Engineer: The surface our nanobody covers is a mostly helical patch on a response regulator receiver domain-containing protein from Sphingobacteriaceae.

The target sequence is MEKIIYVVEDNIDISELIIIILKDAGFQVNAAATVDGFYKLLETRMPDLILLDIMLPDGNGVEVCNDLKQKKAFRNVPLILMSAHAKMSVIARECPANDFIAKPFDIFELTDKVNVQLAS

The starting binder is QVQLVESGGGLVQPGGSLRLSCAASGFTFKYWAMNWVRQPPGKGLEWVSDISGDDGITTYADSVEGRFTIIRDNDKKMVYLQMTSLKTEDTAVYYCARGEPMLPGGGNLDELDYEGQGTQVTVSS

Predicted starting complex, target first:
């Protein structure tokens, strides 16, 4: 059964690139451009991995990560935060995300991090 | 972090009414189903009611349906339980609890986040 990845990214060009990369790697991908859209995706199915931008037009990906990881059902769902922010190491100390990806990202870095989290 | 503060309990006669309140903070309230759960004296937890995150879908335990109403106010981050036609069997500590994202959980106590001290409701003749 194919793994499903939820991608939350408001930049259409970055979102489309991520979708192409992950589909080529053999994943199903559902995307949302907003926090509201992400929570609507959760109404339909539990994802196998969440790829989540910190800066979203209607909210903060760090807050989403914290809200979800407080819930037992989501503690075992890998969540990778994406950020253009230079202080990702500081954010990592205050957020229970499973990994972080800096933007702009390397295609192989993205697929490697996703595969590592799903193999765990 | 999730904080839930229950209030509004008290001593009432059978047939009376009370409104319980739950103040929520530390999470993005509107995206999460909210629940009322109660613990009668000397017994385990008993699910009472839940309400969905954004569309206001409510469900109730059979024992309270028609008598209790769950209400949420997303702007104030509040959940209420309007109780009417109270019975001595309704005597319990009442807790509010955060459920699943968006959808009502359907009474699964194991999936609820309990953070508050609860509020005592005593119905005595």
């Amino acid at each position: 059964m194919e793994k499903i990845i939820y991608v939350v990214e408001d930049n259409i060009d970055i979102s489309e690139l991520i979708i192409i990369i992950l589909k080529d790697a053999g994943f199903q991908v559902n995307a949302a451009a907003t926090v509201d859209g992400f929570y609507k995706l959760l109404e339909t199915r539990m994802p196998d991995l969440i790829l989540l931008d910190i800066m979203l037009p209607d909210g903060n990906g760090v807050e989403v990560c914290n809200d979800l990881k407080q819930k037992k059902a989501f503690r075992n769902v890998p969540l990778i935060l994406m950020s253009a922010h230079a202080k990702m190491s500081v954010i990592a100390r205050e957020c229970p995300a499973n990994d972080f990806i800096a933007k702009p990202f390397d295609i192989f870095e993205l697929t490697d991090k996703v595969n590592v989290q799903l193999a765990s | 972090q999730v904080q839930l503060v229950e209030s509004g309990g008290g001593l009432v006669q059978p047939g009376g009414s009370l409104r319980l309140s739950c103040a929520a903070s530390g999470f993005t309230f509107k995206y999460w189903a909210m629940n009322w759960v109660r613990q009668p004296p000397g017994k385990g937890l008993e699910w009472v009611s839940d309400i969905s995150g954004d569309d206001g879908i409510t469900t109730y335990a059979d024992s309270v349906e028609g008598r209790f109403t769950i209400i949420r106010d997303n702007d104030k981050k509040m959940v209420y339980l309007q109780m009417t036609s109270l019975k001595t069997e309704d005597t319990a500590v009442y807790y509010c609890a955060r459920g699943e994202p968006m959808l009502p959980g359907g009474g699964n106590l194991d999936e609820l986040d309990y953070e508050g001290q609860g509020t005592q409701v005593t119905v005595s003749s």

Analyst: Numbering runs sequentially along each chain, without an antibody scheme. Every structure here is predicted, and every binding outcome is computed from those structures rather than measured.

Engineer: The first trial is T28V/D113E. Binder Thr28 makes two hydrogen bonds to target Asp67, and binder Asp113 forms a salt bridge with target Lys71. Is this pair bad news for binding?

Analyst: No, the prediction is neutral, so the start remains the parent sequence, our best so far. Val28 keeps only the backbone hydrogen bond, and Glu113 rests against Lys71 without the bridge.

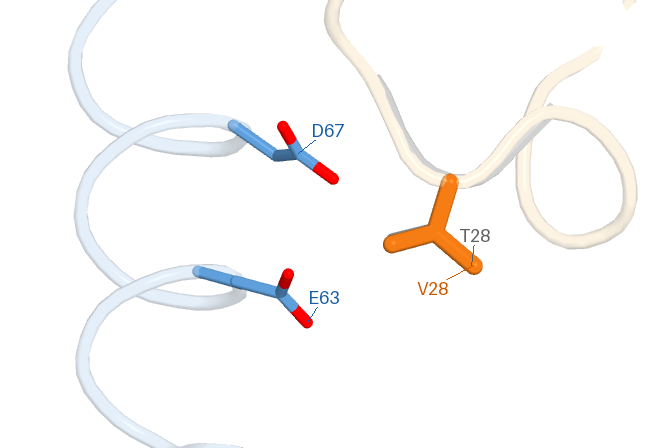
T28V near target Glu63 and Asp67, with the old side chain gray, the new one orange and target residues blue. The close-ups each come from a single predicted structure, whose polar contacts are dashed; the description keeps to bonds found in a majority of the models.

Engineer: Binder Gly26 grazes target Asp67 and Gln70, and binder Leu112 grazes target Lys71. Can G26Y/L112I be regarded as beneficial?

Analyst: No, it is predicted to be inconsequential, and the parent sequence stays. Both new residues only skim the target, which may explain why.

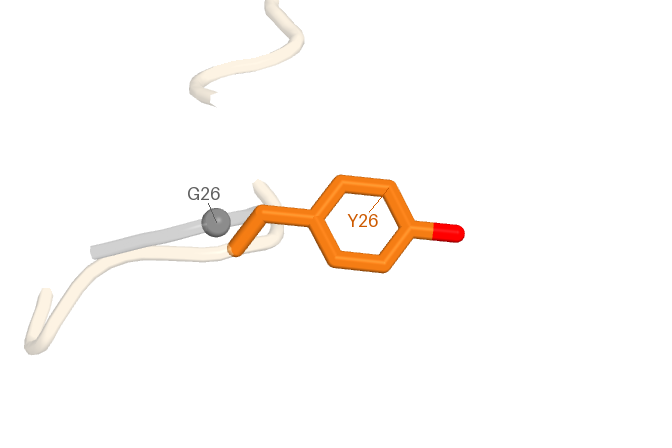
G26Y, with no target residue close enough to draw.

Engineer: T28L again replaces the threonine bonded to target Asp67. How does it compare with the parent sequence?

Analyst: It outperforms it in predicted affinity and is carried forward. Leu28 keeps the backbone bond and lies against target Glu63, Val64 and Asp67. Leucine probably reaches nonpolar surface that the shorter threonine and valine cannot.

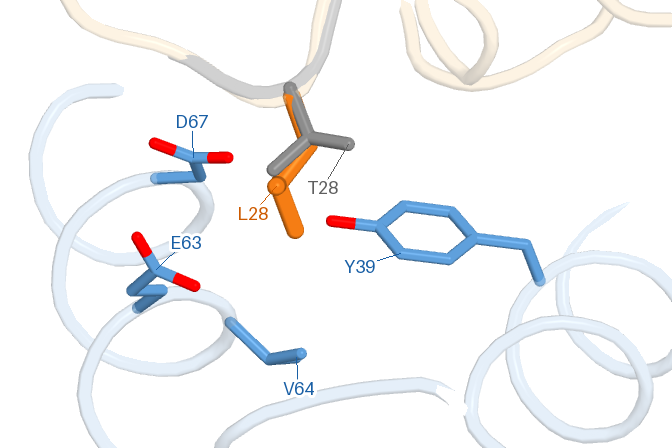
T28L near target Tyr39, Glu63, Val64 and Asp67.

Engineer: Binder Leu103 rests against target Glu43. Is binding enhanced by L103G?

Analyst: Yes, predicted binding is enhanced, and we keep it. Gly103 hardly reaches Glu43. In this version of the loop, shedding a greasy side chain beside a charge, or gaining flexibility, may help.

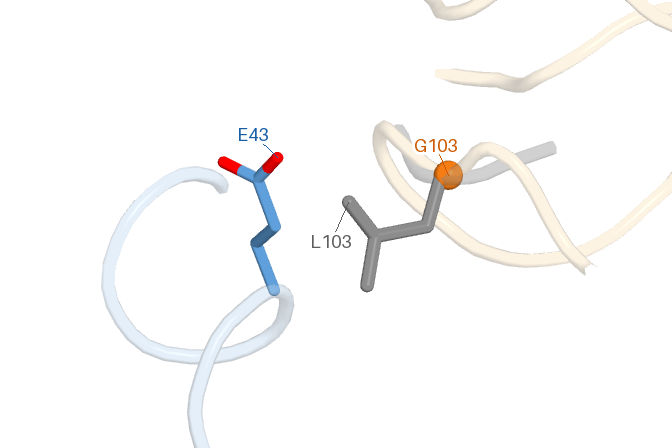
L103G near target Glu43.

Engineer: Binder Asp54 sits near target Glu43, another negative charge. Does D54I leave binding unchanged?

Analyst: Yes, about unchanged in the prediction, so it is dropped. Ile54 brushes target Asp36, which gains a salt bridge with binder Lys30. That bridge and the removed repulsion bring no evident net benefit.

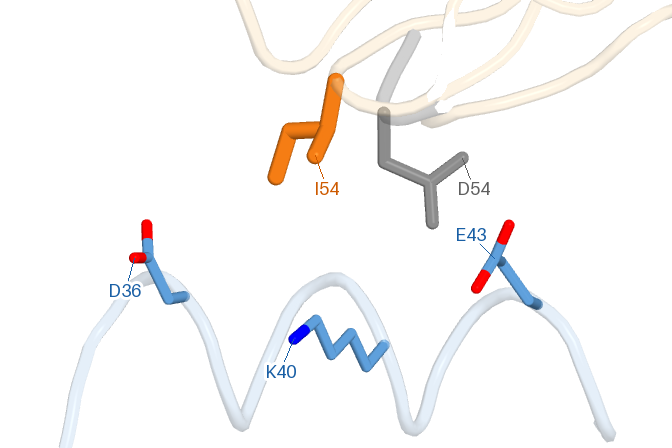
D54I near target Asp36, Lys40 and Glu43.

Engineer: Binder Gly103 only skims target Glu43. Is G103P bad news?

Analyst: Yes, predicted binding suffers, so glycine stays. Pro103 makes similarly faint contact, but binder Met102 loses its packing against target Tyr39. Proline's ring may constrain the loop unfavorably.

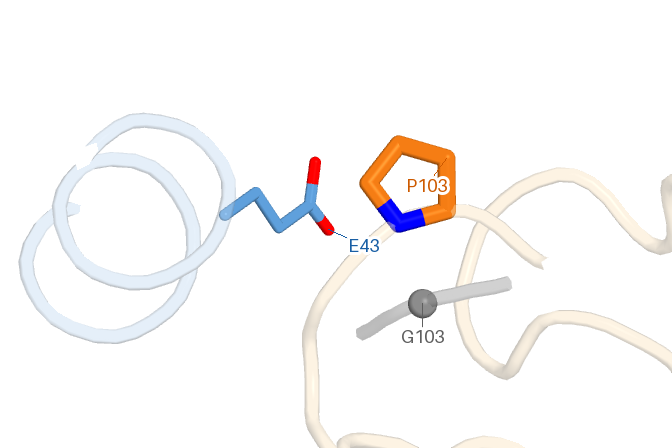
G103P near target Glu43.

Engineer: Binder Arg98 has a salt bridge with target Asp67 and a backbone hydrogen bond to target Lys71. Is R98E beneficial?

Analyst: No, it is computed to be inconsequential and is not kept. Glu98 leans on Lys71, while binder Gly99 and Glu111 lose their backbone bonds to that lysine. The repulsion between binder Asp54 and target Glu43 also disappears, possibly offsetting some losses.

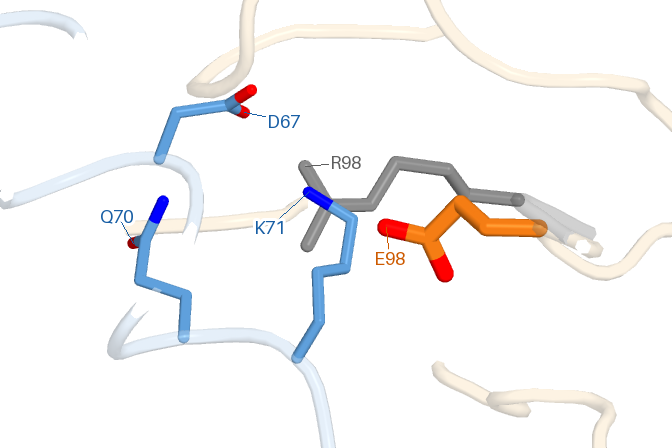
R98E near target Asp67, Gln70 and Lys71.

Engineer: Binder Glu111 hydrogen-bonds through its backbone to target Lys71. How does E111G compare?

Analyst: It outperforms the parent sequence in the prediction and takes its place. Gly111 makes the same backbone bond, so the contacts don't explain the gain.

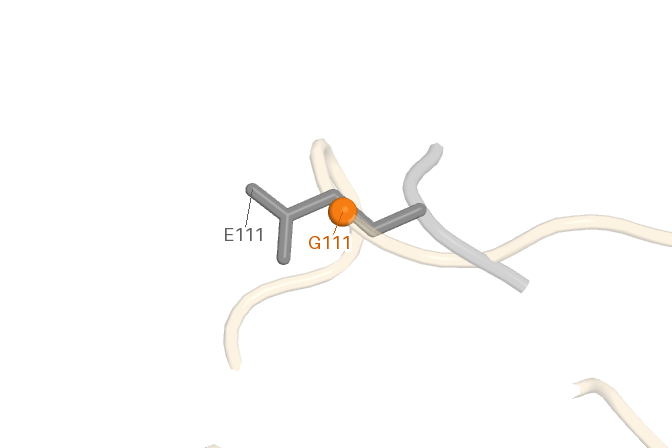
E111G, with no target residue close enough to draw.

Engineer: G103L restores leucine where glycine grazes target Glu43. Is binding enhanced?

Analyst: No, predicted binding is greatly diminished, and glycine stays. Leu103 presses against Glu43, and binder Pro101 meets target Tyr39, but binder Val2 and Gly26 lose their hold on target Gln70. In this background, the bulk may shift how the binder sits.

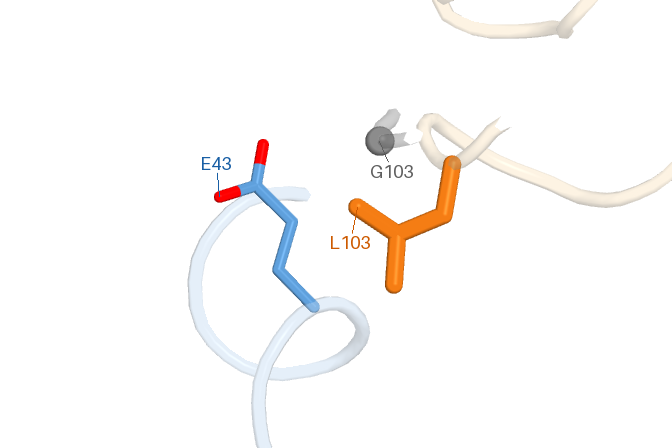
G103L near target Glu43.

Engineer: Binder Asp55 has no lasting target contact. Does D55G leave binding unchanged?

Analyst: No, modelled binding goes down, so it is set aside. Gly55 has no lasting contact either. Binder Pro101 gains packing against target Tyr39, but binder Leu28, Trp32 and Arg98 lose theirs against target Tyr39, Phe74 and Lys71, respectively, suggesting an indirect effect.

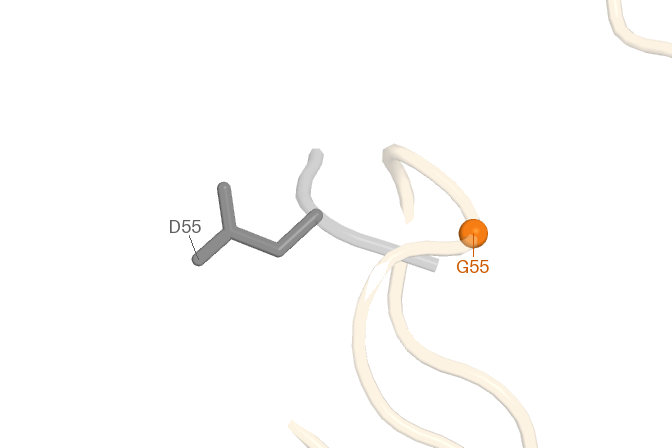
D55G, with the old binder laid onto the new pose and no target residue close enough to draw.

Engineer: Binder Met102 lies against target Tyr39, Lys40 and Glu43, and binder Gly103 brushes that glutamate. Is M102N/G103L bad news?

Analyst: Yes, predicted binding suffers badly, and neither is kept. Asn102 hydrogen-bonds to Glu43 and the Tyr39 backbone, and both new residues pack against Glu43. Leucine alone is already very costly here, so asparagine's share is unclear.

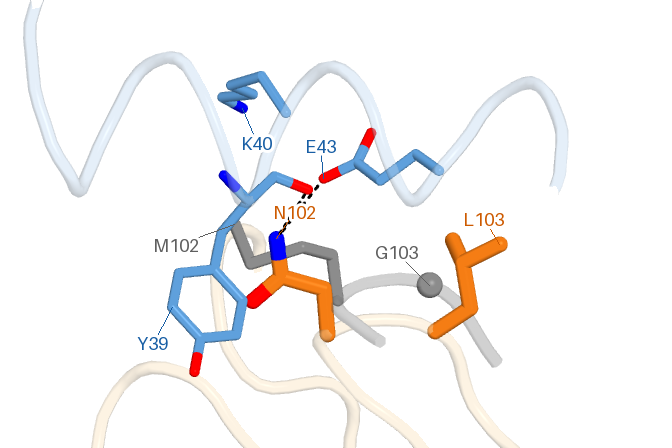
M102N/G103L near target Tyr39, Lys40 and Glu43.

Engineer: Next is L28T/T58E/M102G/G106R. Binder Leu28 contacts target Tyr39, Val64 and Asp67, and binder Met102 covers target Tyr39, Lys40 and Glu43. Binder Thr58 and Gly106 have no steady partners. Is this trial beneficial?

Analyst: No, it is predicted to be strongly detrimental and is discarded. No reliable bound arrangement emerges. Removing two packing side chains is a plausible cause, but no replacement is isolated.

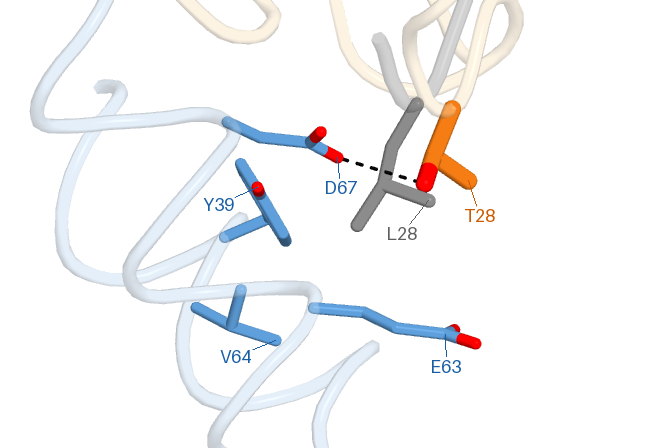
L28T near target Tyr39, Glu63, Val64 and Asp67.

Engineer: Consider Y31W/W32Y/R98W/M102N. Binder Tyr31 touches target Val35, Asp36 and Tyr39, while binder Trp32 touches target Tyr39, Asp67, Leu68, Lys71 and Phe74. Binder Arg98 holds target Asp67 and Lys71, and Met102 sits as before. Is binding enhanced?

Analyst: No, computed binding is sharply diminished, and the parent sequence stands. Trp31 loses tyrosine's hydrogen bond to Asp36. Tyr32 bonds to Tyr39 but misses Leu68 and Phe74, Trp98 packs without a salt bridge, and Asn102 bonds to Glu43. Several of these losses could contribute.

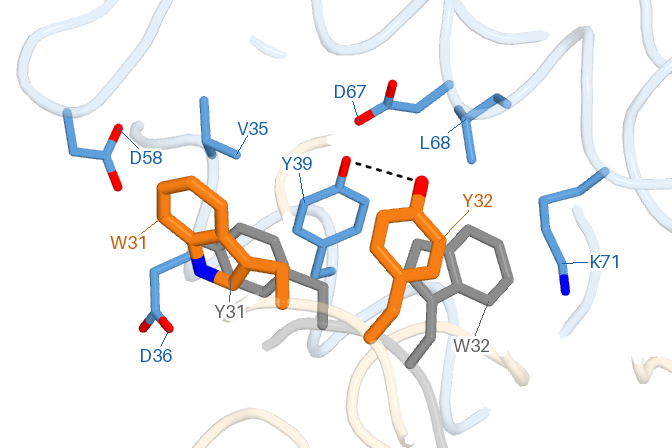
Y31W/W32Y near target Val35, Asp36, Tyr39, Asp67, Leu68 and Lys71.

Engineer: Binder Ile57 and Glu100 make no persistent target contact. Does I57T/E100T leave binding unchanged?

Analyst: No, predicted binding goes up, and both are carried forward. Neither threonine steadily touches the target, so the contacts offer no explanation, and neither earns individual credit.

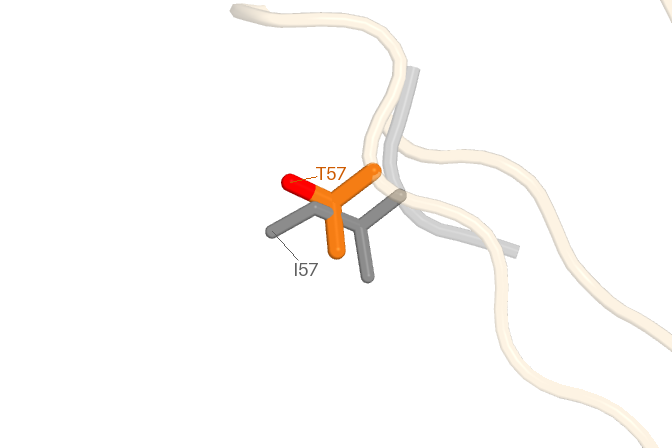
I57T, with no target residue close enough to draw.

Engineer: Binder Tyr31 covers target Val35, Asp36 and Tyr39 and hydrogen-bonds to that aspartate. How does Y31W alone compare?

Analyst: It falls far short of the parent sequence in predicted affinity, so tyrosine stays. Trp31 keeps those contacts. Elsewhere, binder Asp113 releases target Lys72, and binder Arg98 trades a hydrogen bond with target Asp67 for one with target Lys71, bringing positive charges together. The larger ring may nudge the whole interface.

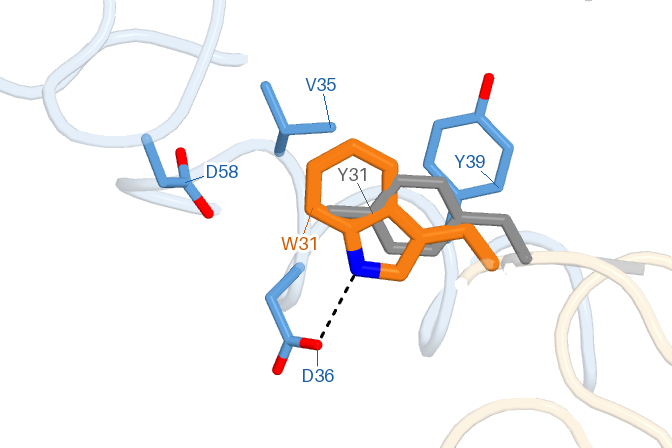
Y31W near target Val35, Asp36, Tyr39 and Asp58.

Engineer: Binder Asp113 contacts target Lys71 and Lys72, with a salt bridge to the first and a hydrogen bond to the second's backbone. Is D113W bad news?

Analyst: Yes, modelled binding suffers heavily, and aspartate stays. Trp113 merely brushes target Gln70 and Lys71. A small acid probably suits these lysines much better than a bulky neutral ring.

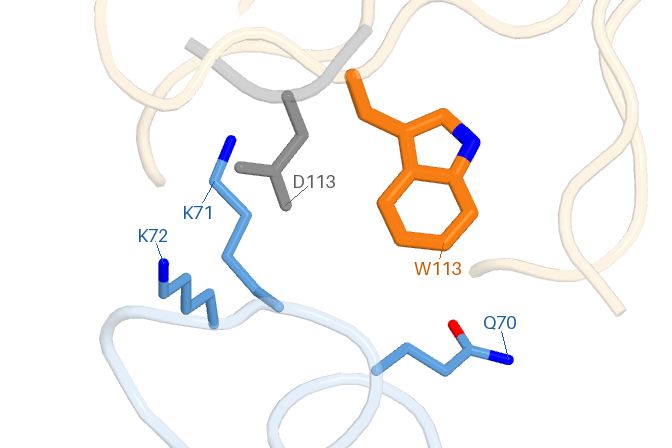
D113W near target Gln70, Lys71 and Lys72.

Engineer: Take D55G/M102N/G103L/G111D. Binder Asp55 has no steady partner, and binder Met102 covers target Tyr39, Lys40 and Glu43. Binder Gly103 skims that glutamate, and binder Gly111 bonds to target Lys71. Is the combination beneficial?

Analyst: Yes, it is predicted to be beneficial and becomes the parent sequence. Asn102 hydrogen-bonds to Glu43 and the Tyr39 backbone, Leu103 rests against Glu43, and Gly55 still lacks a partner. Asp111 keeps the backbone bond to Lys71, binder Gly99 adds another, and binder Asp54 no longer crowds Glu43. Three of these replacements appear in earlier losing trials, so their effects probably depend on the surrounding sequence.

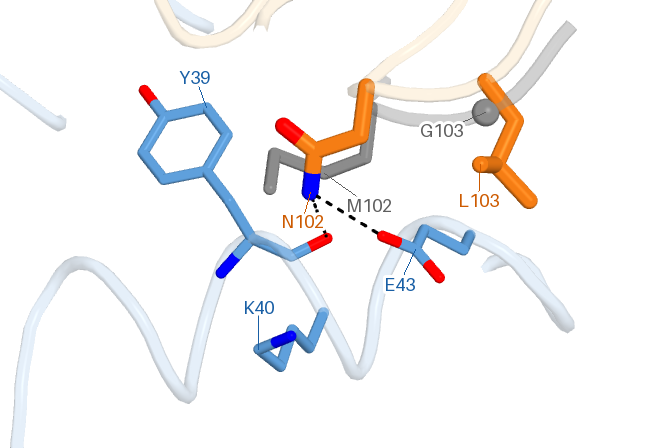
M102N/G103L near target Tyr39, Lys40 and Glu43.

Engineer: Binder Pro101 nestles against target Leu42 and Phe74. Is binding enhanced by P101G?

Analyst: No, predicted binding is greatly diminished, so proline stays. Gly101 has no stable contact, and binder Val2 lets go of target Gln70. Proline likely supplies both nonpolar packing and loop stiffness.

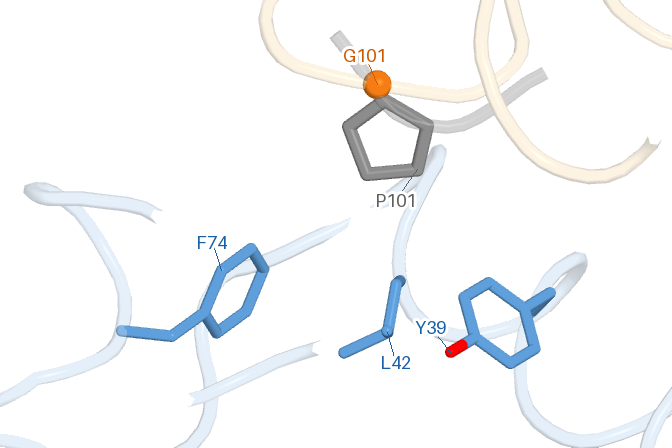
P101G near target Tyr39, Leu42 and Phe74.

Engineer: Which design ranks highest overall?

Analyst: The one carrying T28L/D55G/I57T/E100T/M102N/E111D relative to the start. Its predicted binding is far better, and its interface is modelled with confidence.

Its sequence is QVQLVESGGGLVQPGGSLRLSCAASGFLFKYWAMNWVRQPPGKGLEWVSDISGDGGTTTYADSVEGRFTIIRDNDKKMVYLQMTSLKTEDTAVYYCARGTPNLPGGGNLDDLDYEGQGTQVTVSS

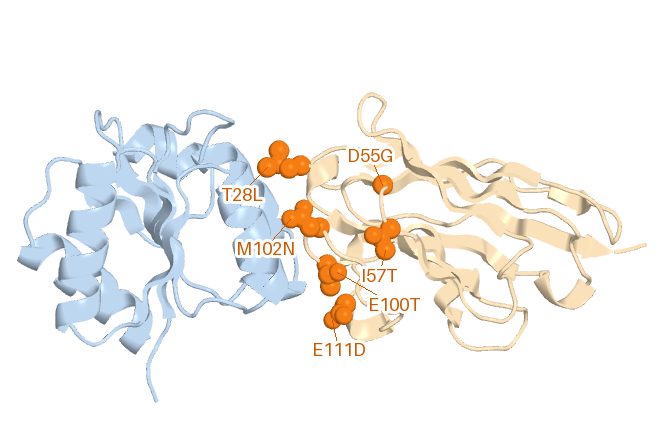
The final complex, with the target pale blue, the binder pale orange and side chains differing from the start as orange spheres.

Engineer: What does this target want from a binder?

Analyst: The predictions favor well-fitted nonpolar packing: binder Leu28 against target Tyr39, Val64 and Asp67, binder Tyr31 against target Val35, Asp36 and Tyr39, and binder Pro101 against target Leu42 and Phe74. Binder Trp32 makes broad contact too, though no trial changes it alone. They also favor a small acid at binder position 113, beside target Lys71 and Lys72, while the salt bridge from binder Arg98 appears dispensable.

On the binder, they disfavor tryptophan at 31 or 113, glycine at 101 and proline at 103. Binder Gly55, Asn102 and Leu103 are favored only in the final combination, so they are best judged together with the sequence around them.